Editing a minibinder against Cas2

The target is the bacterial CRISPR-associated endoribonuclease Cas2. The site considered here combines a helical surface rich in arginine and lysine with a neighboring strand and loops.

Target sequence: MWLFVFFDLPTKTKRERKKYTQFRRFLLQDGFIMMQFSVYTRICKGDDSVVTHKKRVKEHIPAKGHIRMVSITDLQYSKMETLIGIKSEEEKLEKKQLLLF

Starting binder, a helical protein of 69 residues: QSLAEVVMMPPDKVTSAQRIEALWQEIDRMDEEGRPDFLALVEQARKRFPDDEELQRALEVIKSAAEDQ

Modelled complex:
């Protein structure tokens, strides 16, 4: 399973920007990678991992903004098409690791 | 392509989201010695695309994140 987090947080004030960076850093520390601007994803092994990381995300959301979360299967993730743009270095590293197994 | 090339490309070649993504990825990998050059690039992008509101918002957040490291 892959857990996706989508967010649009306010950034007009210094306090709002700090809360933005704190949430982004939490996602990275919890094992998420940036797929594209404001779209973060992590691999979750089994249903317990999905539940655990969903709970952690909910515990760290800031008070304002829009945040959405969804899990998809590994098969659905593998079928994702990149129609335009450049894949991130983390996406490239994870693909290489999968190919080595 | 270098980070500076991606960030400074014209709007018909690179989207604001792609510039922002490249800057965030560099923040995750850069060391303390690279920070001054990174902040200079952020300032160059801010001046280069003054009317791109999405980019301007993102650059403020990115600058703050880099300074807090």
């Amino acid at each position: 399973m892959w857990l996706f987090v989508f967010f649009d947080l306010p950034t007009k004030t210094k306090r709002e920007r700090k809360k933005y960076t704190q949430f982004r850093r939490f996602l990275l520390q919890d094992g998420f990678i940036m797929m594209q601007f404001s779209v973060y994803t992590r691999i979750c092994k089994g249903d317990d991992s999905v539940v655990t990381h969903k709970k952690r995300v909910k515990e760290h959301i800031p008070a304002k903004g829009h945040i959405r979360m969804v899990s998809i299967t590994d098969l659905q993730y593998s079928k994702m098409e990149t129609l335009i743009g450049i894949k991130s270095e983390e996406e490239k590293l994870e693909k290489k690791q999968l190919l080595l197994f | 392509q270098s980070l500076a090339e991606v960030v400074m490309m014209p709007p018909d070649k690179v989207t604001s989201a792609q510039r922002i993504e490249a800057l965030w990825q560099e923040i995750d990998r850069m060391d303390e010695e690279g920070r001054p050059d990174f902040l200079a690039l952020v300032e160059q992008a801010r001046k280069r695309f003054p009317d791109d509101e999405e980019l301007q918002r993102a650059l403020e957040v990115i600058k703050s994140a880099a300074e807090d490291q």

All structures and effects on binding described here are predicted by computation, and none has been measured in a laboratory. Each design is made from the current lead, the best design up to that point, and is compared with it.

What does I20V/R57A do? The starting binder has no reliable placement on Cas2, so no contacts can be assigned to its I20 in helix 2 or R57 in helix 4. The pair is predicted to impair binding. The edited binder cannot be placed either, leaving the cause unclear.

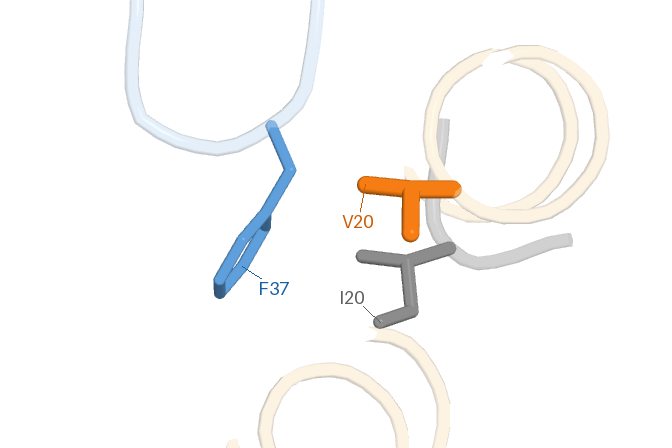
Binder edit I20V with target F37; in the close-ups, old side chains are gray, new ones orange and target residues blue. Dashes in these pictures mark polar contacts in a single prediction; a bond that most other predictions lack is treated as absent in the text.

How does E60V fare, removing a charge with no known partner from helix 4? It is predicted to be harmless, but brings no gain and is not kept. Binder V60 makes no lasting contact with Cas2.

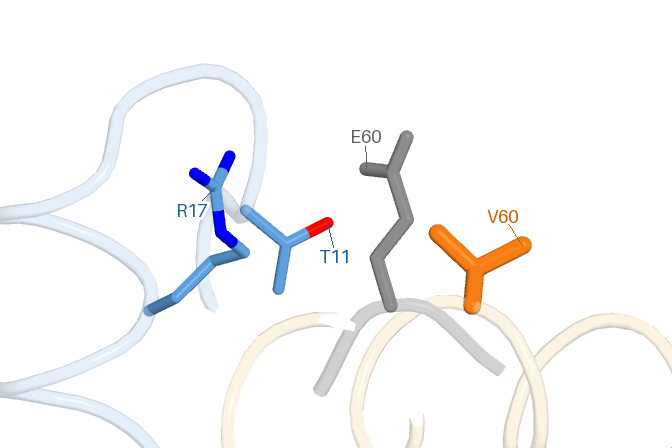
Binder edit E60V with target T11 and R17.

What happens with A65W, which puts a large ring in place of a helix 4 alanine whose contacts are unknown? This design is expected to be a weaker binder. Its placement is too uncertain to show why.

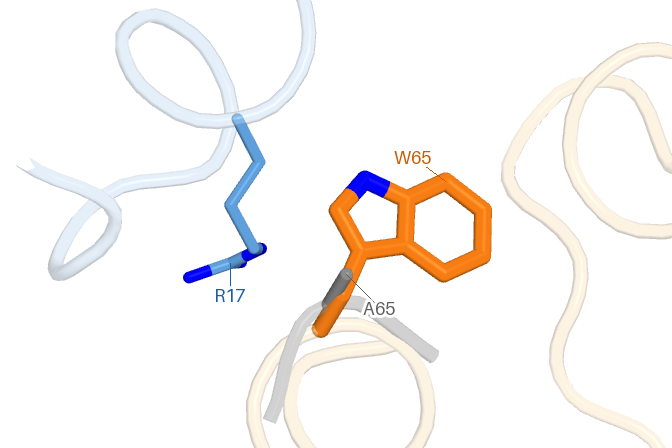
Binder edit A65W with target R17, the old binder overlaid on the new pose.

What about E21A/D28M, replacing helix 2 acids that have no established partners? The edits are predicted to be harmful. No dependable pose emerges, although losing negative charge may be a poor match for such a basic site.

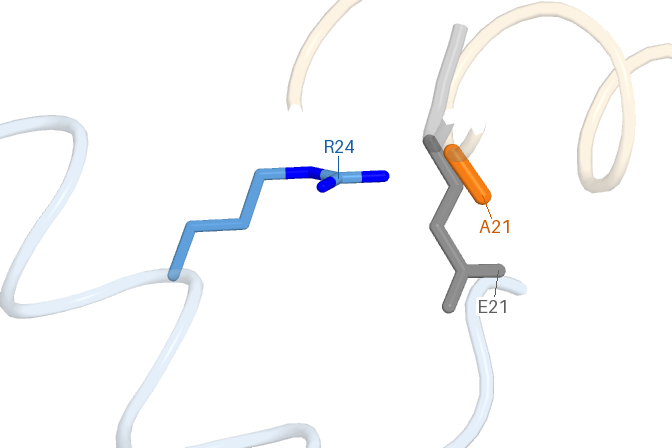
Binder edit E21A with target R24, the old binder overlaid on the new pose.

What comes of Q25S, shortening a polar helix 2 residue whose contacts are also unknown? Predicted binding is about the same, and the pose remains unresolved. The starting design is still the current lead.

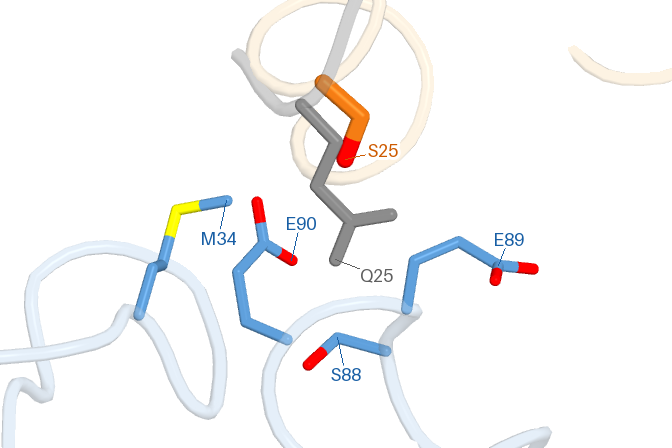
Binder edit Q25S with target M34, S88, E89 and E90.

How does A17K/S64E fare, adding charges to helices 2 and 4 at positions with no assigned contacts? It is predicted to improve binding and becomes the current lead. The binder now has a defined pose, with its E64 lying against target R17 and forming a salt bridge, while its K17 finds no consistent partner. Pairing an acid with arginine plausibly explains the gain, though neither edit is tested alone.

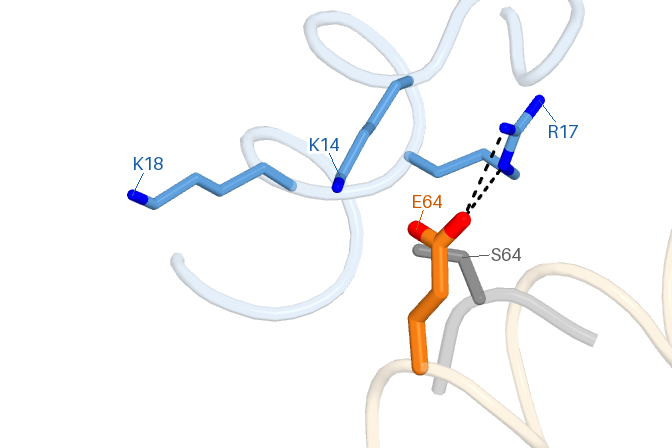
Binder edit S64E with target K14, R17 and K18.

What does D28Y/E64Q do, given that binder D28 forms a salt bridge with target R24, and binder E64 with target R17? It is predicted to be very harmful, and the pose becomes uncertain. Tyrosine and glutamine can form hydrogen bonds but lack the charge for a salt bridge. That probably matters, although the share of each edit is unknown.

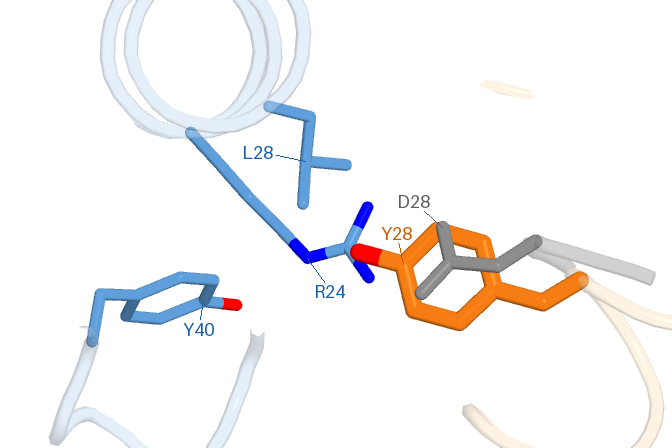
Binder edit D28Y with target R24, L28 and Y40, the variant overlaid on the earlier pose.

What follows from E60W/E64W, where both binder glutamates rest against target R17 and pair with its charge? The result is expected to be a much weaker binder, with no clear placement. Tryptophan can stack against arginine, but here the bulky rings together seem a poor substitute for the acids.

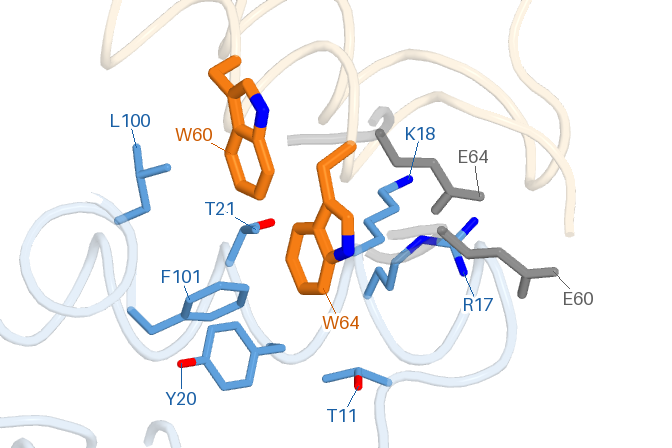
Binder edits E60W and E64W with target residues including T11, R17, K18, Y20 and T21.

How does the binder respond to L3F/A65G? Its L3, in helix 1, has no regular target contact, while its A65 grazes target T21 and R25. The pair is predicted to impair binding. The pose is no longer reliable; glycine may loosen helix 4, or phenylalanine may disturb the binder's own packing.

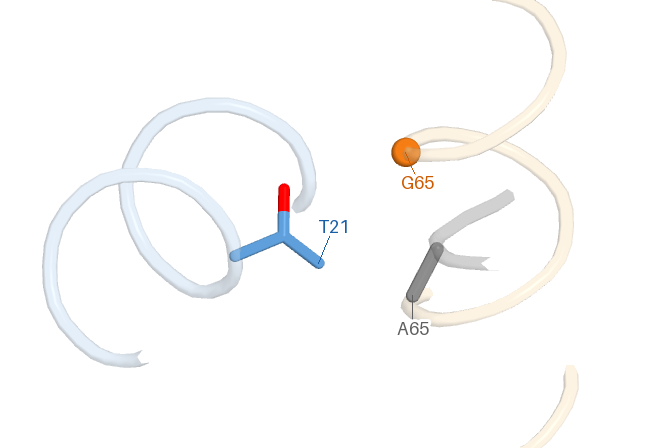
Binder edit A65G with target T21, the variant overlaid on the earlier pose.

What is the effect of W24E? Binder W24, in helix 2, nestles against target Y20, R24, M34 and F37 and makes a backbone hydrogen bond to that arginine. The edit is predicted to impair binding severely, and no trustworthy pose remains. Even beside an arginine, an acid apparently cannot replace a broad ring covering aromatic and nonpolar side chains.

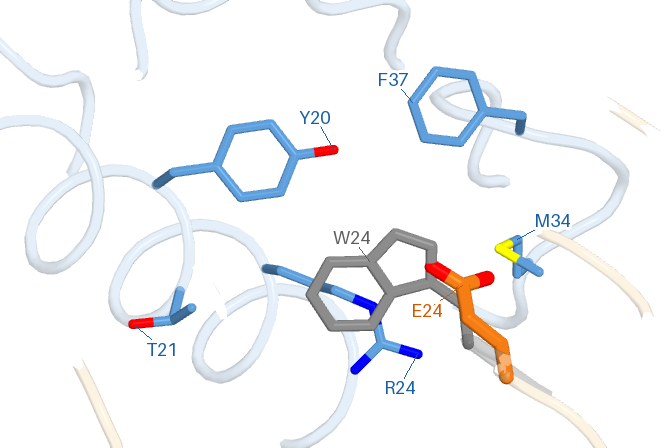
Binder edit W24E with target Y20, R24, M34 and F37, the variant overlaid on the earlier pose.

What about D68L/Q69V, at the binder's C-terminal end, where both old residues just brush target R25? This design is expected to be a far weaker binder, and it cannot be placed with confidence. Such light contacts hardly explain so large a loss, though nonpolar side chains may be ill suited to a spot beside arginine.

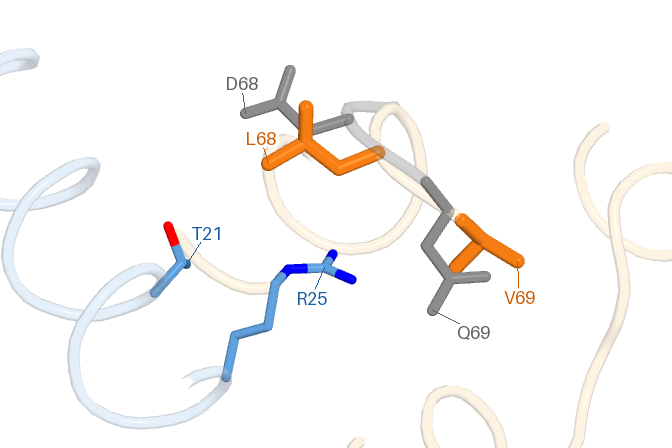
Binder edits D68L and Q69V with target T21 and R25, the variant overlaid on the earlier pose.

What does I27L do at a helix 2 position with no persistent target contact? It is predicted to improve binding greatly, and joins A17K/S64E in the current lead. Binder L27 has no persistent contact either, so the contacts do not explain the gain. Leucine favors helices more than isoleucine does, and may help hold the neighboring interface residues in place.

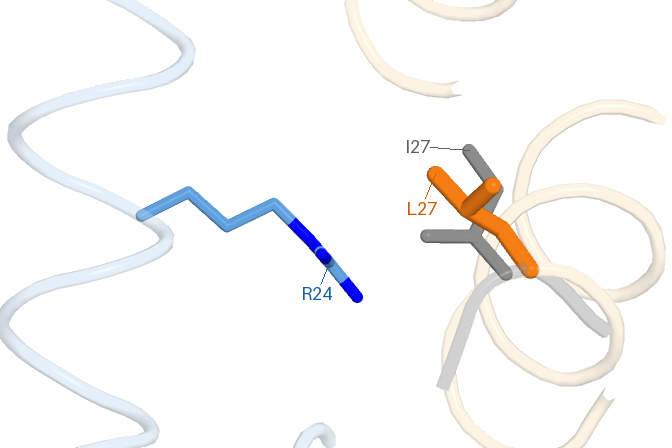
Binder edit I27L with target R24.

How does I20V fare on its own, now that binder I20 sits against target F37? It is predicted to be very harmful, and the binder loses its defined pose. Valine is only one carbon smaller, which suggests that the reach of isoleucine matters for meeting the phenylalanine ring.

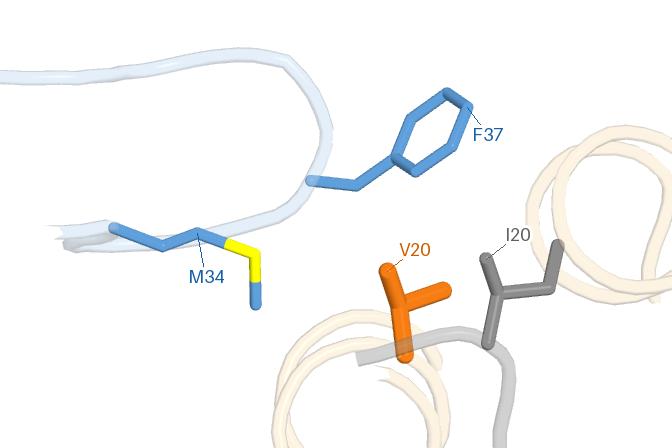
Binder edit I20V with target M34 and F37.

What happens with E21R/D28N? Binder E21 lies against target Q36 and F37 and hydrogen bonds to the latter's backbone, while binder D28 pairs with target R24. The edits are predicted to impair binding sharply, leaving the placement uncertain. An arginine side chain cannot accept a hydrogen bond as glutamate does, and asparagine cannot form a salt bridge, so either loss or both could be responsible.

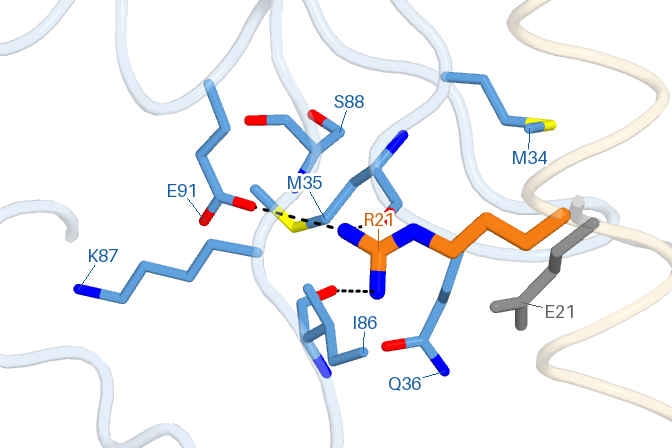
Binder edit E21R with target residues including M34, M35 and Q36.

What comes of V61L, enlarging a helix 4 residue that fits against target T11, R17 and Y20? The design is expected to be a weaker binder. Binder L61 touches the same residues, but a contact that binder K17 makes with target F37 in the current lead disappears. The longer side chain may shift the binder enough to affect helix 2.

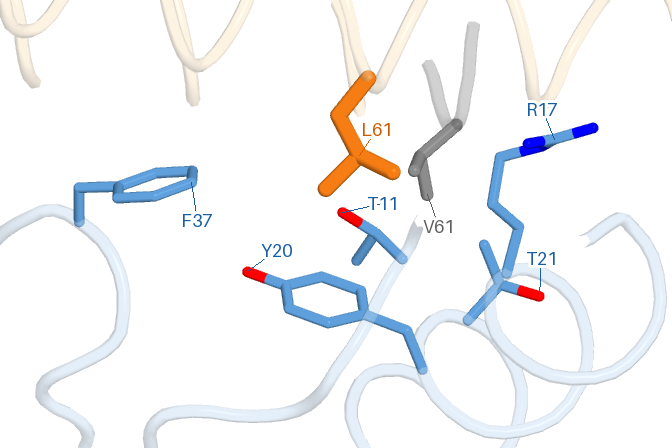
Binder edit V61L with target T11, R17, Y20, T21 and F37.

What is the effect of W24Y, with binder W24 now touching target Y20, R24 and M34? It is predicted to be helpful and is carried forward. Binder Y24 stays against target R24 and M34 but gives up target Y20, so added contacts are not the explanation. Taken with W24E, this suggests that the position favors an aromatic ring, and that the smaller one fits more comfortably.

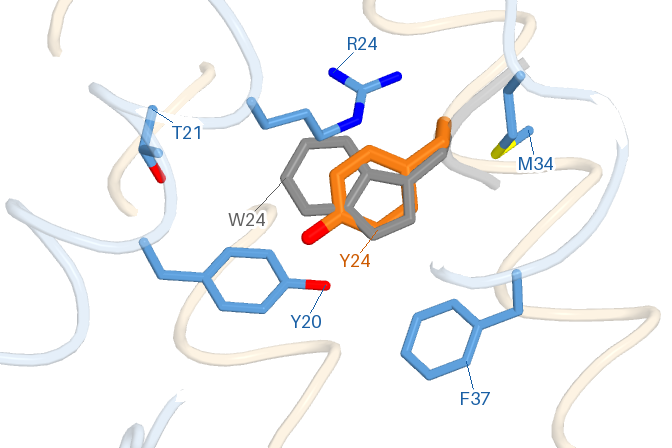
Binder edit W24Y with target Y20, T21, R24, M34 and F37.

How does P36A/R46K fare, changing helix 3 residues that make no sustained contact with Cas2? This design is expected to be a stronger binder and becomes the current lead. Neither new residue engages the target, so the effect is presumably indirect. Replacing proline might steady the helix, but the edits are not tested separately.

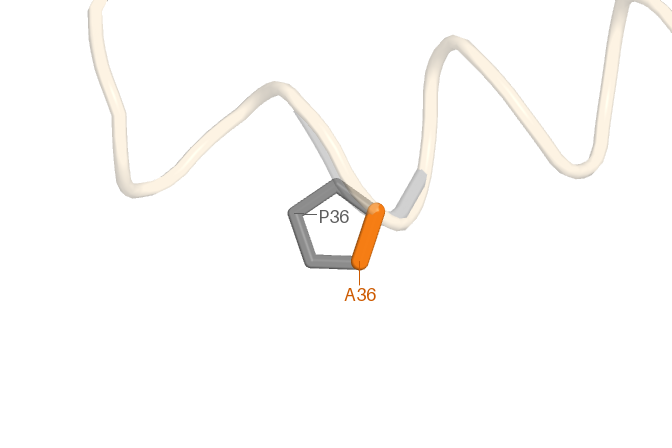
Binder edit P36A, the old binder overlaid on the new pose, with no target residue near enough to draw.

What does D12E/D68E do? Binder D12 is in a loop with no regular target partner, and binder D68 lightly touches target R25. The pair is predicted to leave binding essentially unchanged and is not kept. The glutamates repeat that contact pattern, probably because the charge is preserved and the extra length reaches nothing new.

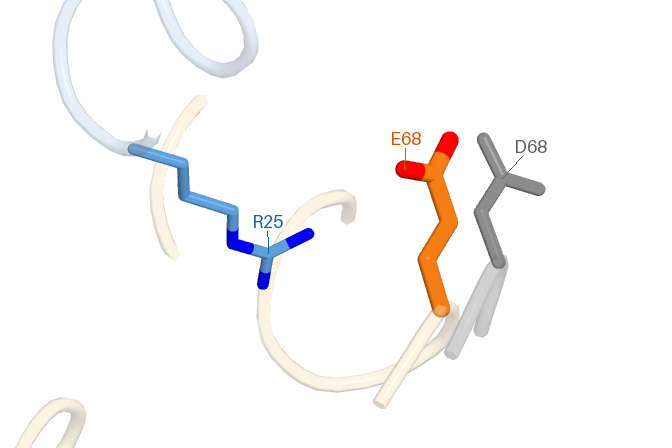
Binder edit D68E with target R25.

The best design overall carries A17K/W24Y/I27L/P36A/R46K/S64E. It is expected to be a much stronger binder than the starting design, and its interface is modelled with confidence.

Final sequence: QSLAEVVMMPPDKVTSKQRIEALYQELDRMDEEGRADFLALVEQAKKRFPDDEELQRALEVIKEAAEDQ

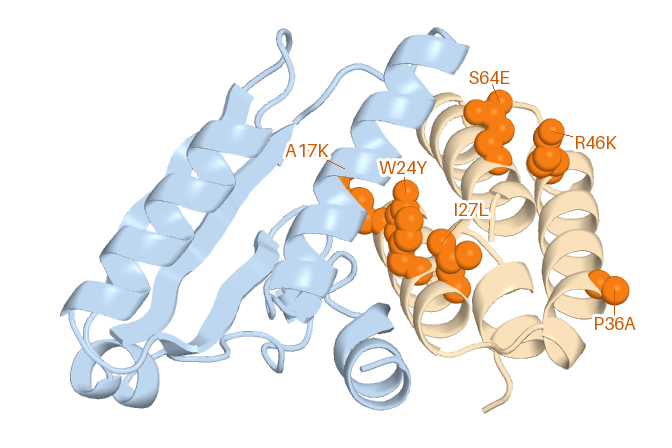
The final complex, with Cas2 in pale blue, the binder in pale orange and side chains that differ from the start as orange spheres.

The predictions favor a binder that meets Cas2 with helices 2 and 4 and sets acids against its arginines. Binder D28 forms a salt bridge with target R24, and binder E64 forms one with target R17 while touching target K14. Binder E60 also lies against target R17. Binder E21 reaches target M34, Q36 and F37 and hydrogen bonds to the backbone there. The support for these acids comes from paired edits, so their individual weights are uncertain.

Alongside the charges, the predictions favor closely sized side chains: isoleucine at binder position 20 against target F37, which binder K17 also touches; an aromatic ring at binder position 24, preferably tyrosine, against target R24 and M34; and valine at binder position 61 against target T11, R17 and Y20. Binder A65 rests on target T21 and makes a backbone hydrogen bond to target R25. Binder L27 and the A36/K46 pair are favored despite having no stable target contacts.

The predictions argue against stripping the interface acids, shortening binder I20, putting an acid at binder position 24, enlarging binder V61 or A65, and making the binder's C-terminal end nonpolar.